Side-chain swaps in a minibinder for a carboxypeptidase regulatory-like domain

The starting design is a 74-residue minibinder with three helices. Helices 2 and 3 lie against the target's strands, while helix 1 and part of helix 3 meet a long, proline-rich loop. The target is a carboxypeptidase regulatory-like domain-containing protein from Gemmata, possibly just one domain of it.

Target sequence: MRGAAVLTLVCVLLSGCGSSEPKKYPVTGTVQYRGEPLKAGTITFRSPDRAHIAVGTIAEGRYNIPAVSGLPAGQYQVTVCSPDPKAPARPADEGPGDYSNPAKEYLPAKYNTRTELSAEIKAGAGNEISFDLK

Starting binder: SKEEEENERILREIYEELLRRVEKVRKKGLKEKDKEKVYELINKYIAKYGKKFSDDEWSLMEKMYSSFQFLLNQ

All structures and effects on binding described here are computed predictions, not laboratory measurements. Each mutant is compared with the template, the best design so far. Swapped residues are always the binder's, and the partners they touch are the target's.

1. What does E16D/K51H/D55K do? E16 grazes target P96, K51 rests on A51, and D55 forms salt bridges with R46 and R50. The mutant ranks worse, and its position on the target is uncertain. A lysine facing two arginines is a likely cause, though the swaps are not tested separately.

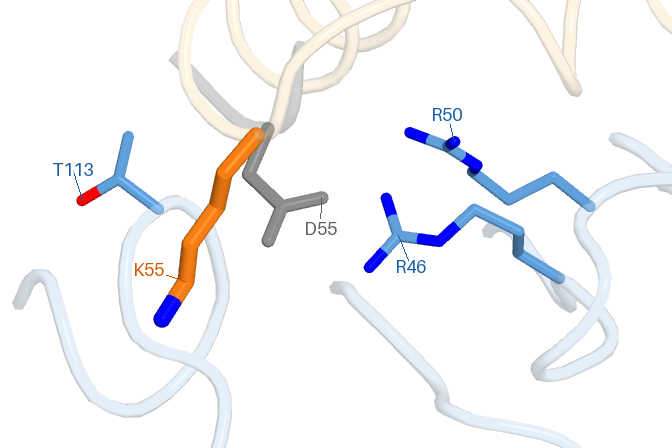
D55K is shown with the old side chain gray, the new one orange, and target R46, R50 and T113 blue. Throughout, dashed lines are the polar contacts of just the one model drawn; a bond that most other predictions lack is treated as absent in the text.

2. How does Y15M/D55W/F70S fare? Y15 lies against target Y99, D55 pairs with the arginines, and F70 covers P83 and P85. This mutant scores below the template and has no reliable placement. Losing both aromatic packing and salt bridges plausibly explains it.

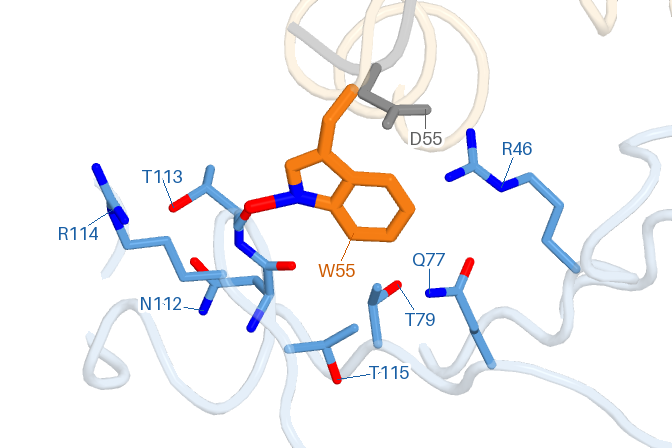
D55W appears with target R46, T79 and T113.

3. What follows from G50L/S66R? G50, in helix 2, only brushes target I53, and S66, in helix 3, sits against C81. The pair is computed to be unfavorable. No dependable complex emerges, perhaps because larger side chains crowd the target's strands.

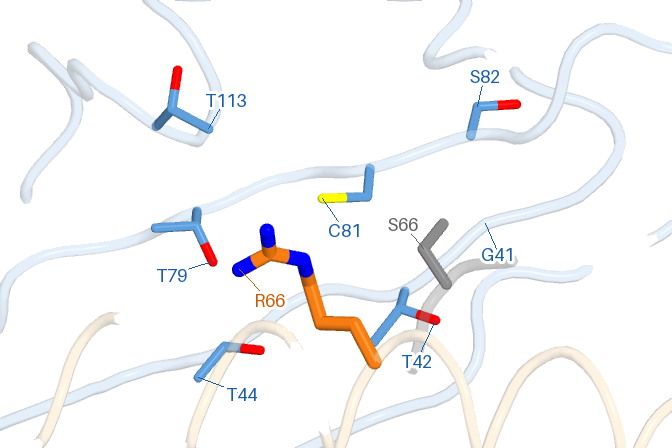
S66R is drawn with target G41, T42 and C81.

4. What about E23I/E62L? E23, in helix 1, has no lasting partner, while E62, in helix 3, hydrogen-bonds to target T79. The mutant ranks better and becomes the template. I23 meets D93, and L62 lies over T44 and T79. Binder R26 now bonds to the backbone of target R90 and P91, so a closer fit between helix 1 and the loop may account for the gain.

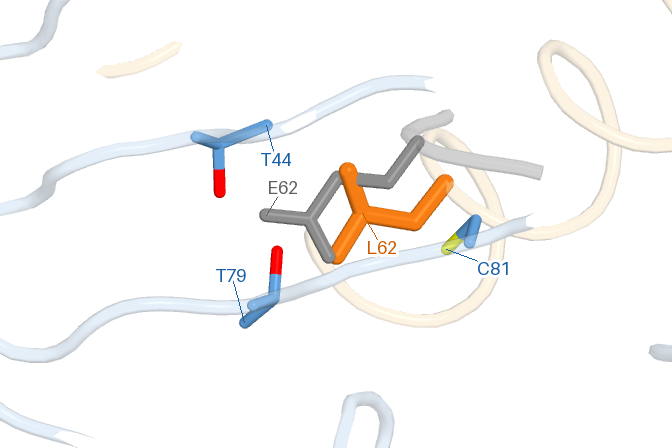
E62L is shown beside target T44, T79 and C81.

5. How does L62E/Y65F compare? L62 covers target T44 and T79, and Y65 leans on T42. The ranking hardly moves, so the template stays. E62 regains its hydrogen bond to T79, while F65 only skims T42. Small gains and losses may cancel.

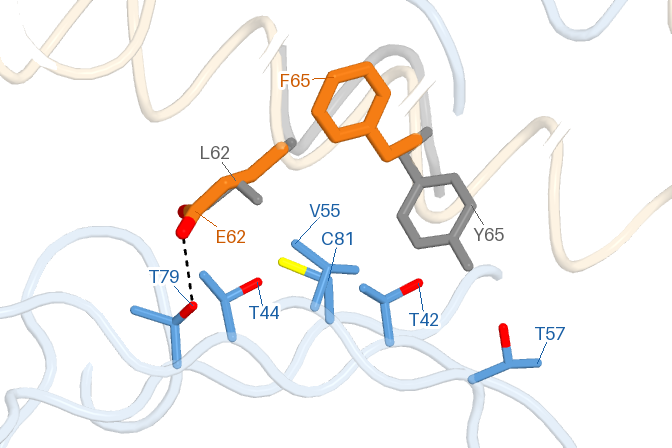
L62E/Y65F appears with target T42, T44 and T79.

6. What happens with Y15M/F53D/Q69Y? Y15 touches target P96 and Y99 and bonds to the G97 backbone. The F53 backbone bonds to R46, and Q69 bonds to G41 and T42. The result scores far below the template, with no trustworthy pose. Methionine cannot replace the tyrosine hydroxyl, and Y69 may be too bulky beside G41.

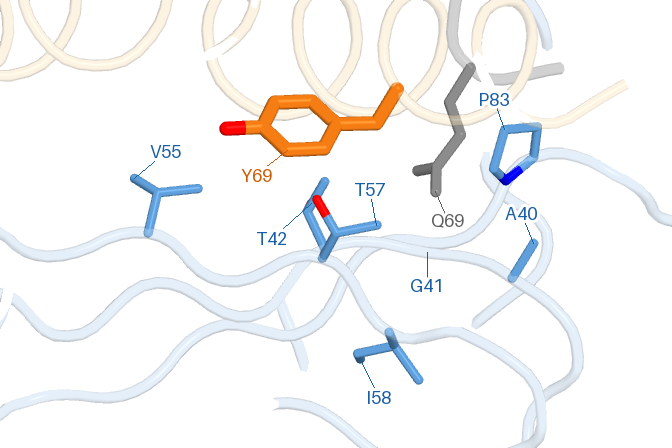
Q69Y is drawn with target G41, T42 and T57.

7. Where does E8R/K44E land? E8 grazes target Y99, and K44, in helix 2, makes no consistent contact. It ranks about level with the template, which is kept. Neither new residue holds a partner, which probably explains why reversing their charges matters so little.

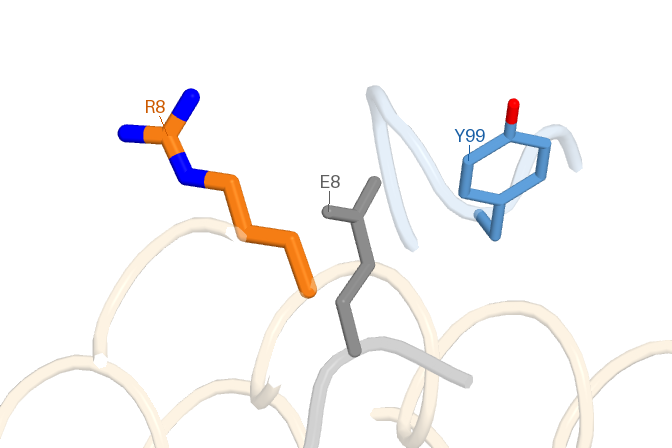
E8R is shown with target Y99.

8. What is the effect of K27H/K63R/Q69V? K27 rests on target D93, K63 rests on P102, and Q69 bonds to G41 and T42. The mutant ranks far better and is carried forward. R63 hydrogen-bonds to N101 and the backbone of P102 and A103, V69 fits against G41 and T57, and H27 scarcely reaches the loop. Arginine's ability to donate several hydrogen bonds is an attractive explanation, but the gain belongs to the swaps together.

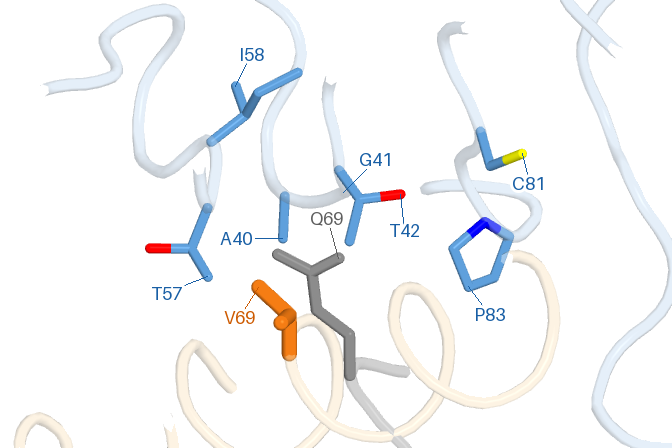
Q69V appears with target G41, T42 and T57.

9. What comes of E8A/R12K/Y39F? E8 and R12 both touch and hydrogen-bond to target Y99, and Y39 lies on T57. The combination is computed to be strongly unfavorable. K12 and F39 keep their packing, but the bonds to Y99 vanish, suggesting that this template relies on polar contacts there.

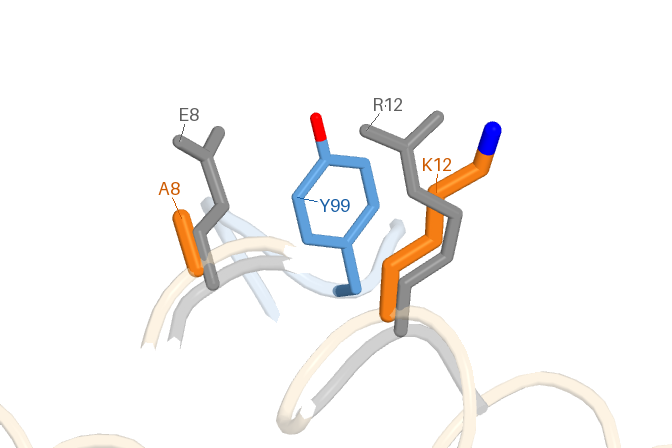
R12K and E8A are drawn with target Y99.

10. How does R26Y/F53Y/S66A rank? R26 holds the backbone of target R90 and P91, the F53 backbone bonds to R50, and S66 nestles among G41, T42 and C81. It ranks far worse, and the binder sits differently. Y53 keeps the backbone bond, but Y26 loses the loop and A66 only brushes the strands. The altered pose makes the cause hard to assign.

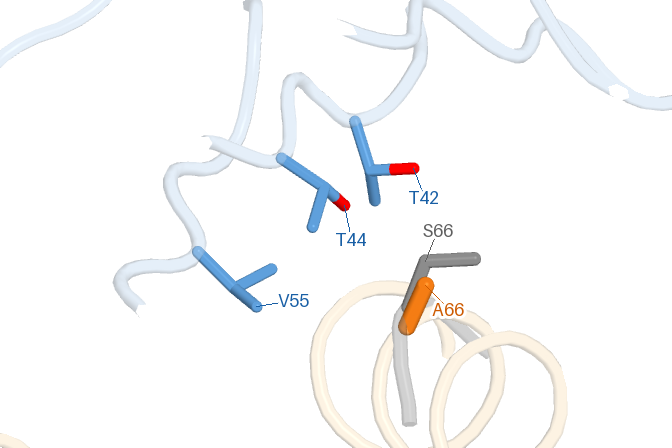
S66A is shown with target T42, T44 and V55, the old binder laid onto the new pose.

11. What does D55R/F70H bring? D55 pairs with target R46 and R50, and F70 spans A40, P83, D84 and P85. The mutant scores far below the template. R55 loses the salt bridges and merely grazes T115, while H70 keeps only P83. Charge repulsion and a smaller, more polar ring may both contribute.

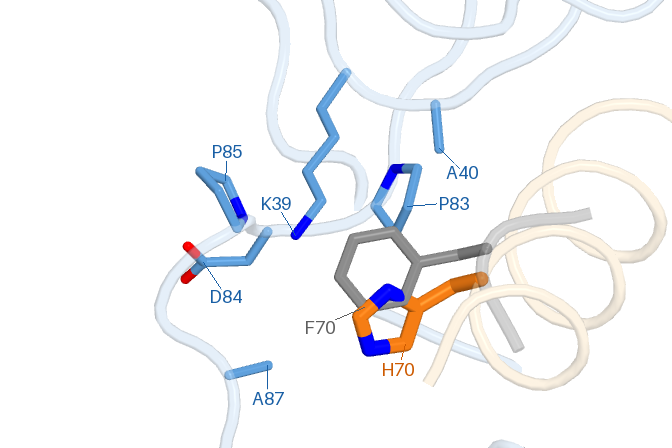
F70H appears with target A40, P83, D84 and P85.

12. And L62P/F70A? L62 lies over target T44 and T79, and F70 covers the patch around P83. This pair also ranks far worse. P62 retains just T79, and A70 just P83. Proline probably strains helix 3, and alanine is too short to replace a ring.

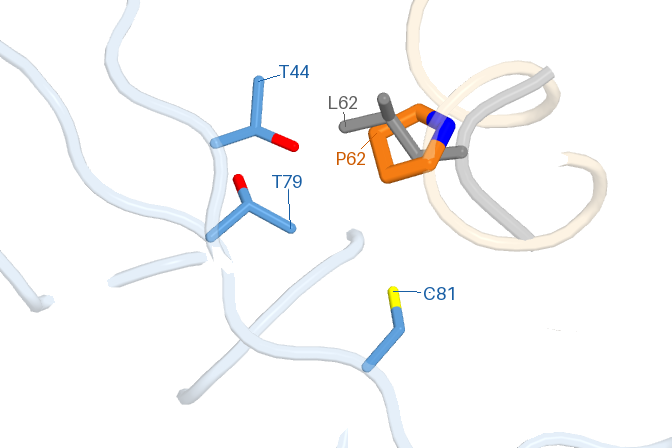
L62P is drawn with target T44, T79 and C81.

13. What happens when helix 2 carries Y39M/K51I? Y39 rests on target T57, and K51 on A51. The swaps are computed to be highly unfavorable, and the binder cannot be placed with confidence. These modest contacts do not explain so large a drop.

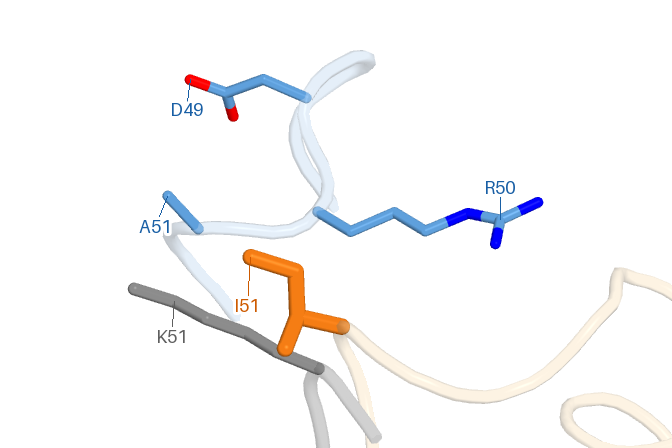
K51I is shown with target D49, R50 and A51.

14. How does L60Q/L62Q/F68M perform? L60 touches target S100 and P102, L62 touches T44 and T79, and F68 touches P96. It scores far below the template. Q62 hydrogen-bonds to both threonines, but Q60 and M68 largely let go of the loop, and binder R63 loses its bonds to N101 and P102. Reduced nonpolar packing on the loop is the likely cost.

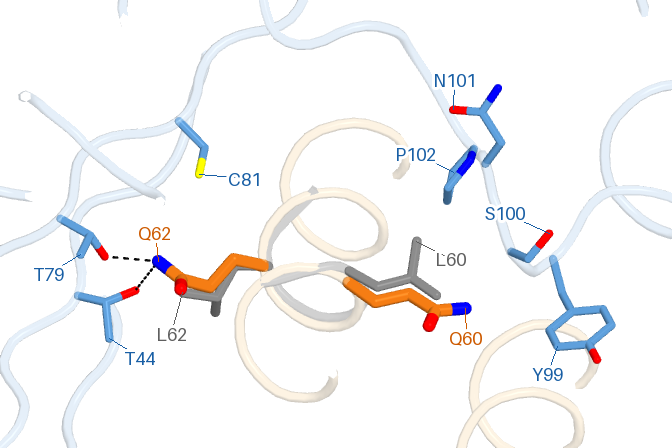
L62Q and L60Q appear with target T44, T79, S100 and P102.

15. What does F70K/N73W change? F70 covers target A40 and P83 through P85, and N73 also meets A40. The mutant ranks far worse. K70 bonds to the backbone of D84 and A87, and W73 reaches A59 and E60, while binder R63 again loses bonds. The new contacts apparently cannot offset this and the missing phenyl ring.

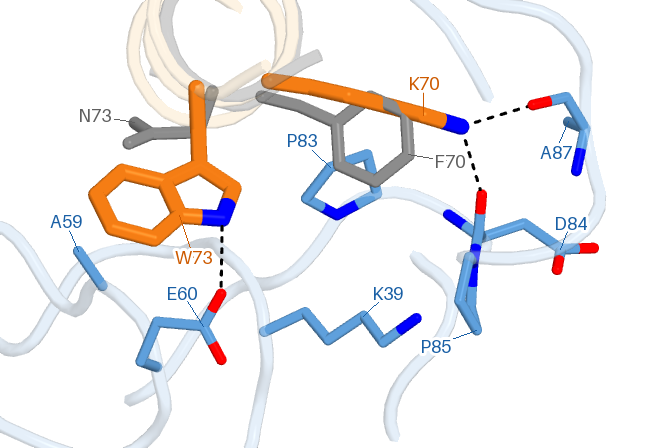
F70K/N73W is drawn with target A59, E60, P83, D84 and A87.

16. What does L62E/Y65F do on the present template? L62 lies on target T44 and T79, and Y65 skims T42. The mutant scores above the template and replaces it. E62 hydrogen-bonds to both threonines and touches C81, while F65 still only grazes T42. The same pair is neutral in mutant 5, so its value seems to depend on the surrounding residues, perhaps through the added bond to T44.

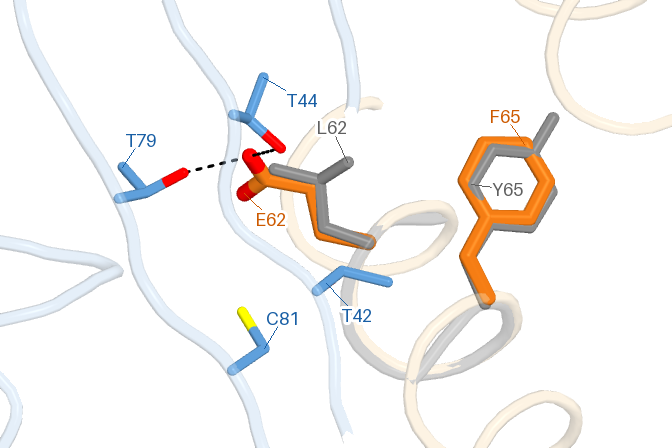
L62E/Y65F is shown with target T42, T44, T79 and C81.

17. How does Y39T/R63Y turn out? Y39 leans on target T57, and R63 bonds to N101, P102 and A103. The pair is computed to be strongly unfavorable. T39 loses its partner, and Y63, though lying against the loop, bonds only to A103. Binder E8 also parts from target Y99. A less extensive hold on both strand and loop is the probable reason.

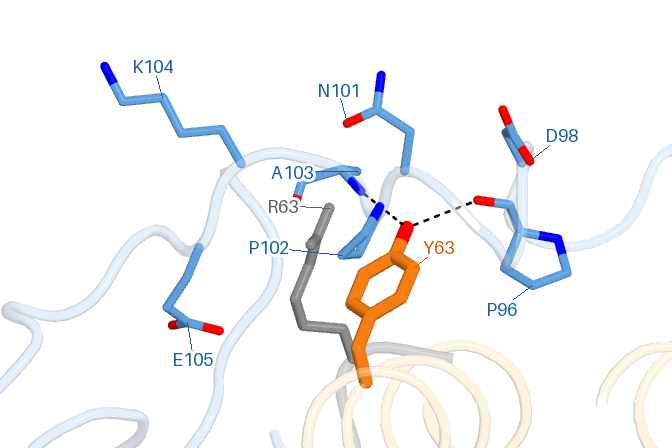
R63Y appears with target N101, P102, A103 and E105.

The best design overall is mutant 16, which ranks far better than the start and has a confidently predicted interface. It differs from the start by E23I/K27H/K63R/Y65F/Q69V, with position 62 back at glutamate.

Final binder: SKEEEENERILREIYEELLRRVIKVRHKGLKEKDKEKVYELINKYIAKYGKKFSDDEWSLMERMFSSFVFLLNQ

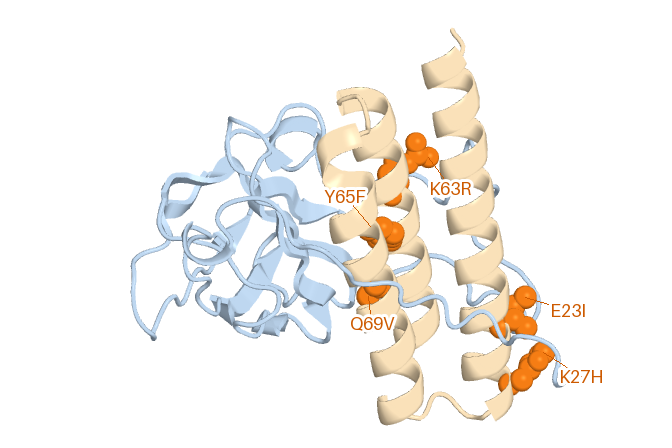
The whole final complex is shown with the target pale blue, the binder pale orange, and side chains that differ from the start as orange spheres.

Against this target, the predictions favor a binder that engages the long loop and the strands together. On the loop, they favor side chains that hydrogen-bond to exposed backbone: binder R63 to target P102 and A103, R26 to R90 and P91, and Y15 to P96 and G97. Binder E8 and R12 flank target Y99. Nonpolar side chains supply the packing, with binder F70 over target P83 and P85, L60 on P102, F68 on P96, and I23 beside D93.

On the strand side, the predictions favor an acid at binder position 55 for target R46 and R50 and, in the final setting, glutamate at 62 for T44 and T79. Compact binder S66 and V69 fit beside target G41, and Y39 covers T57. Binder I46 and W58 also lie on target I53, though neither is varied.

The predictions disfavor mutants that remove the acid at 55, replace F70 with a small or polar residue, put bulk at 66 or 69, introduce proline into helix 3, or give up the arginines at 26 and 63. Because every mutant combines swaps, each of these single-position preferences remains an inference.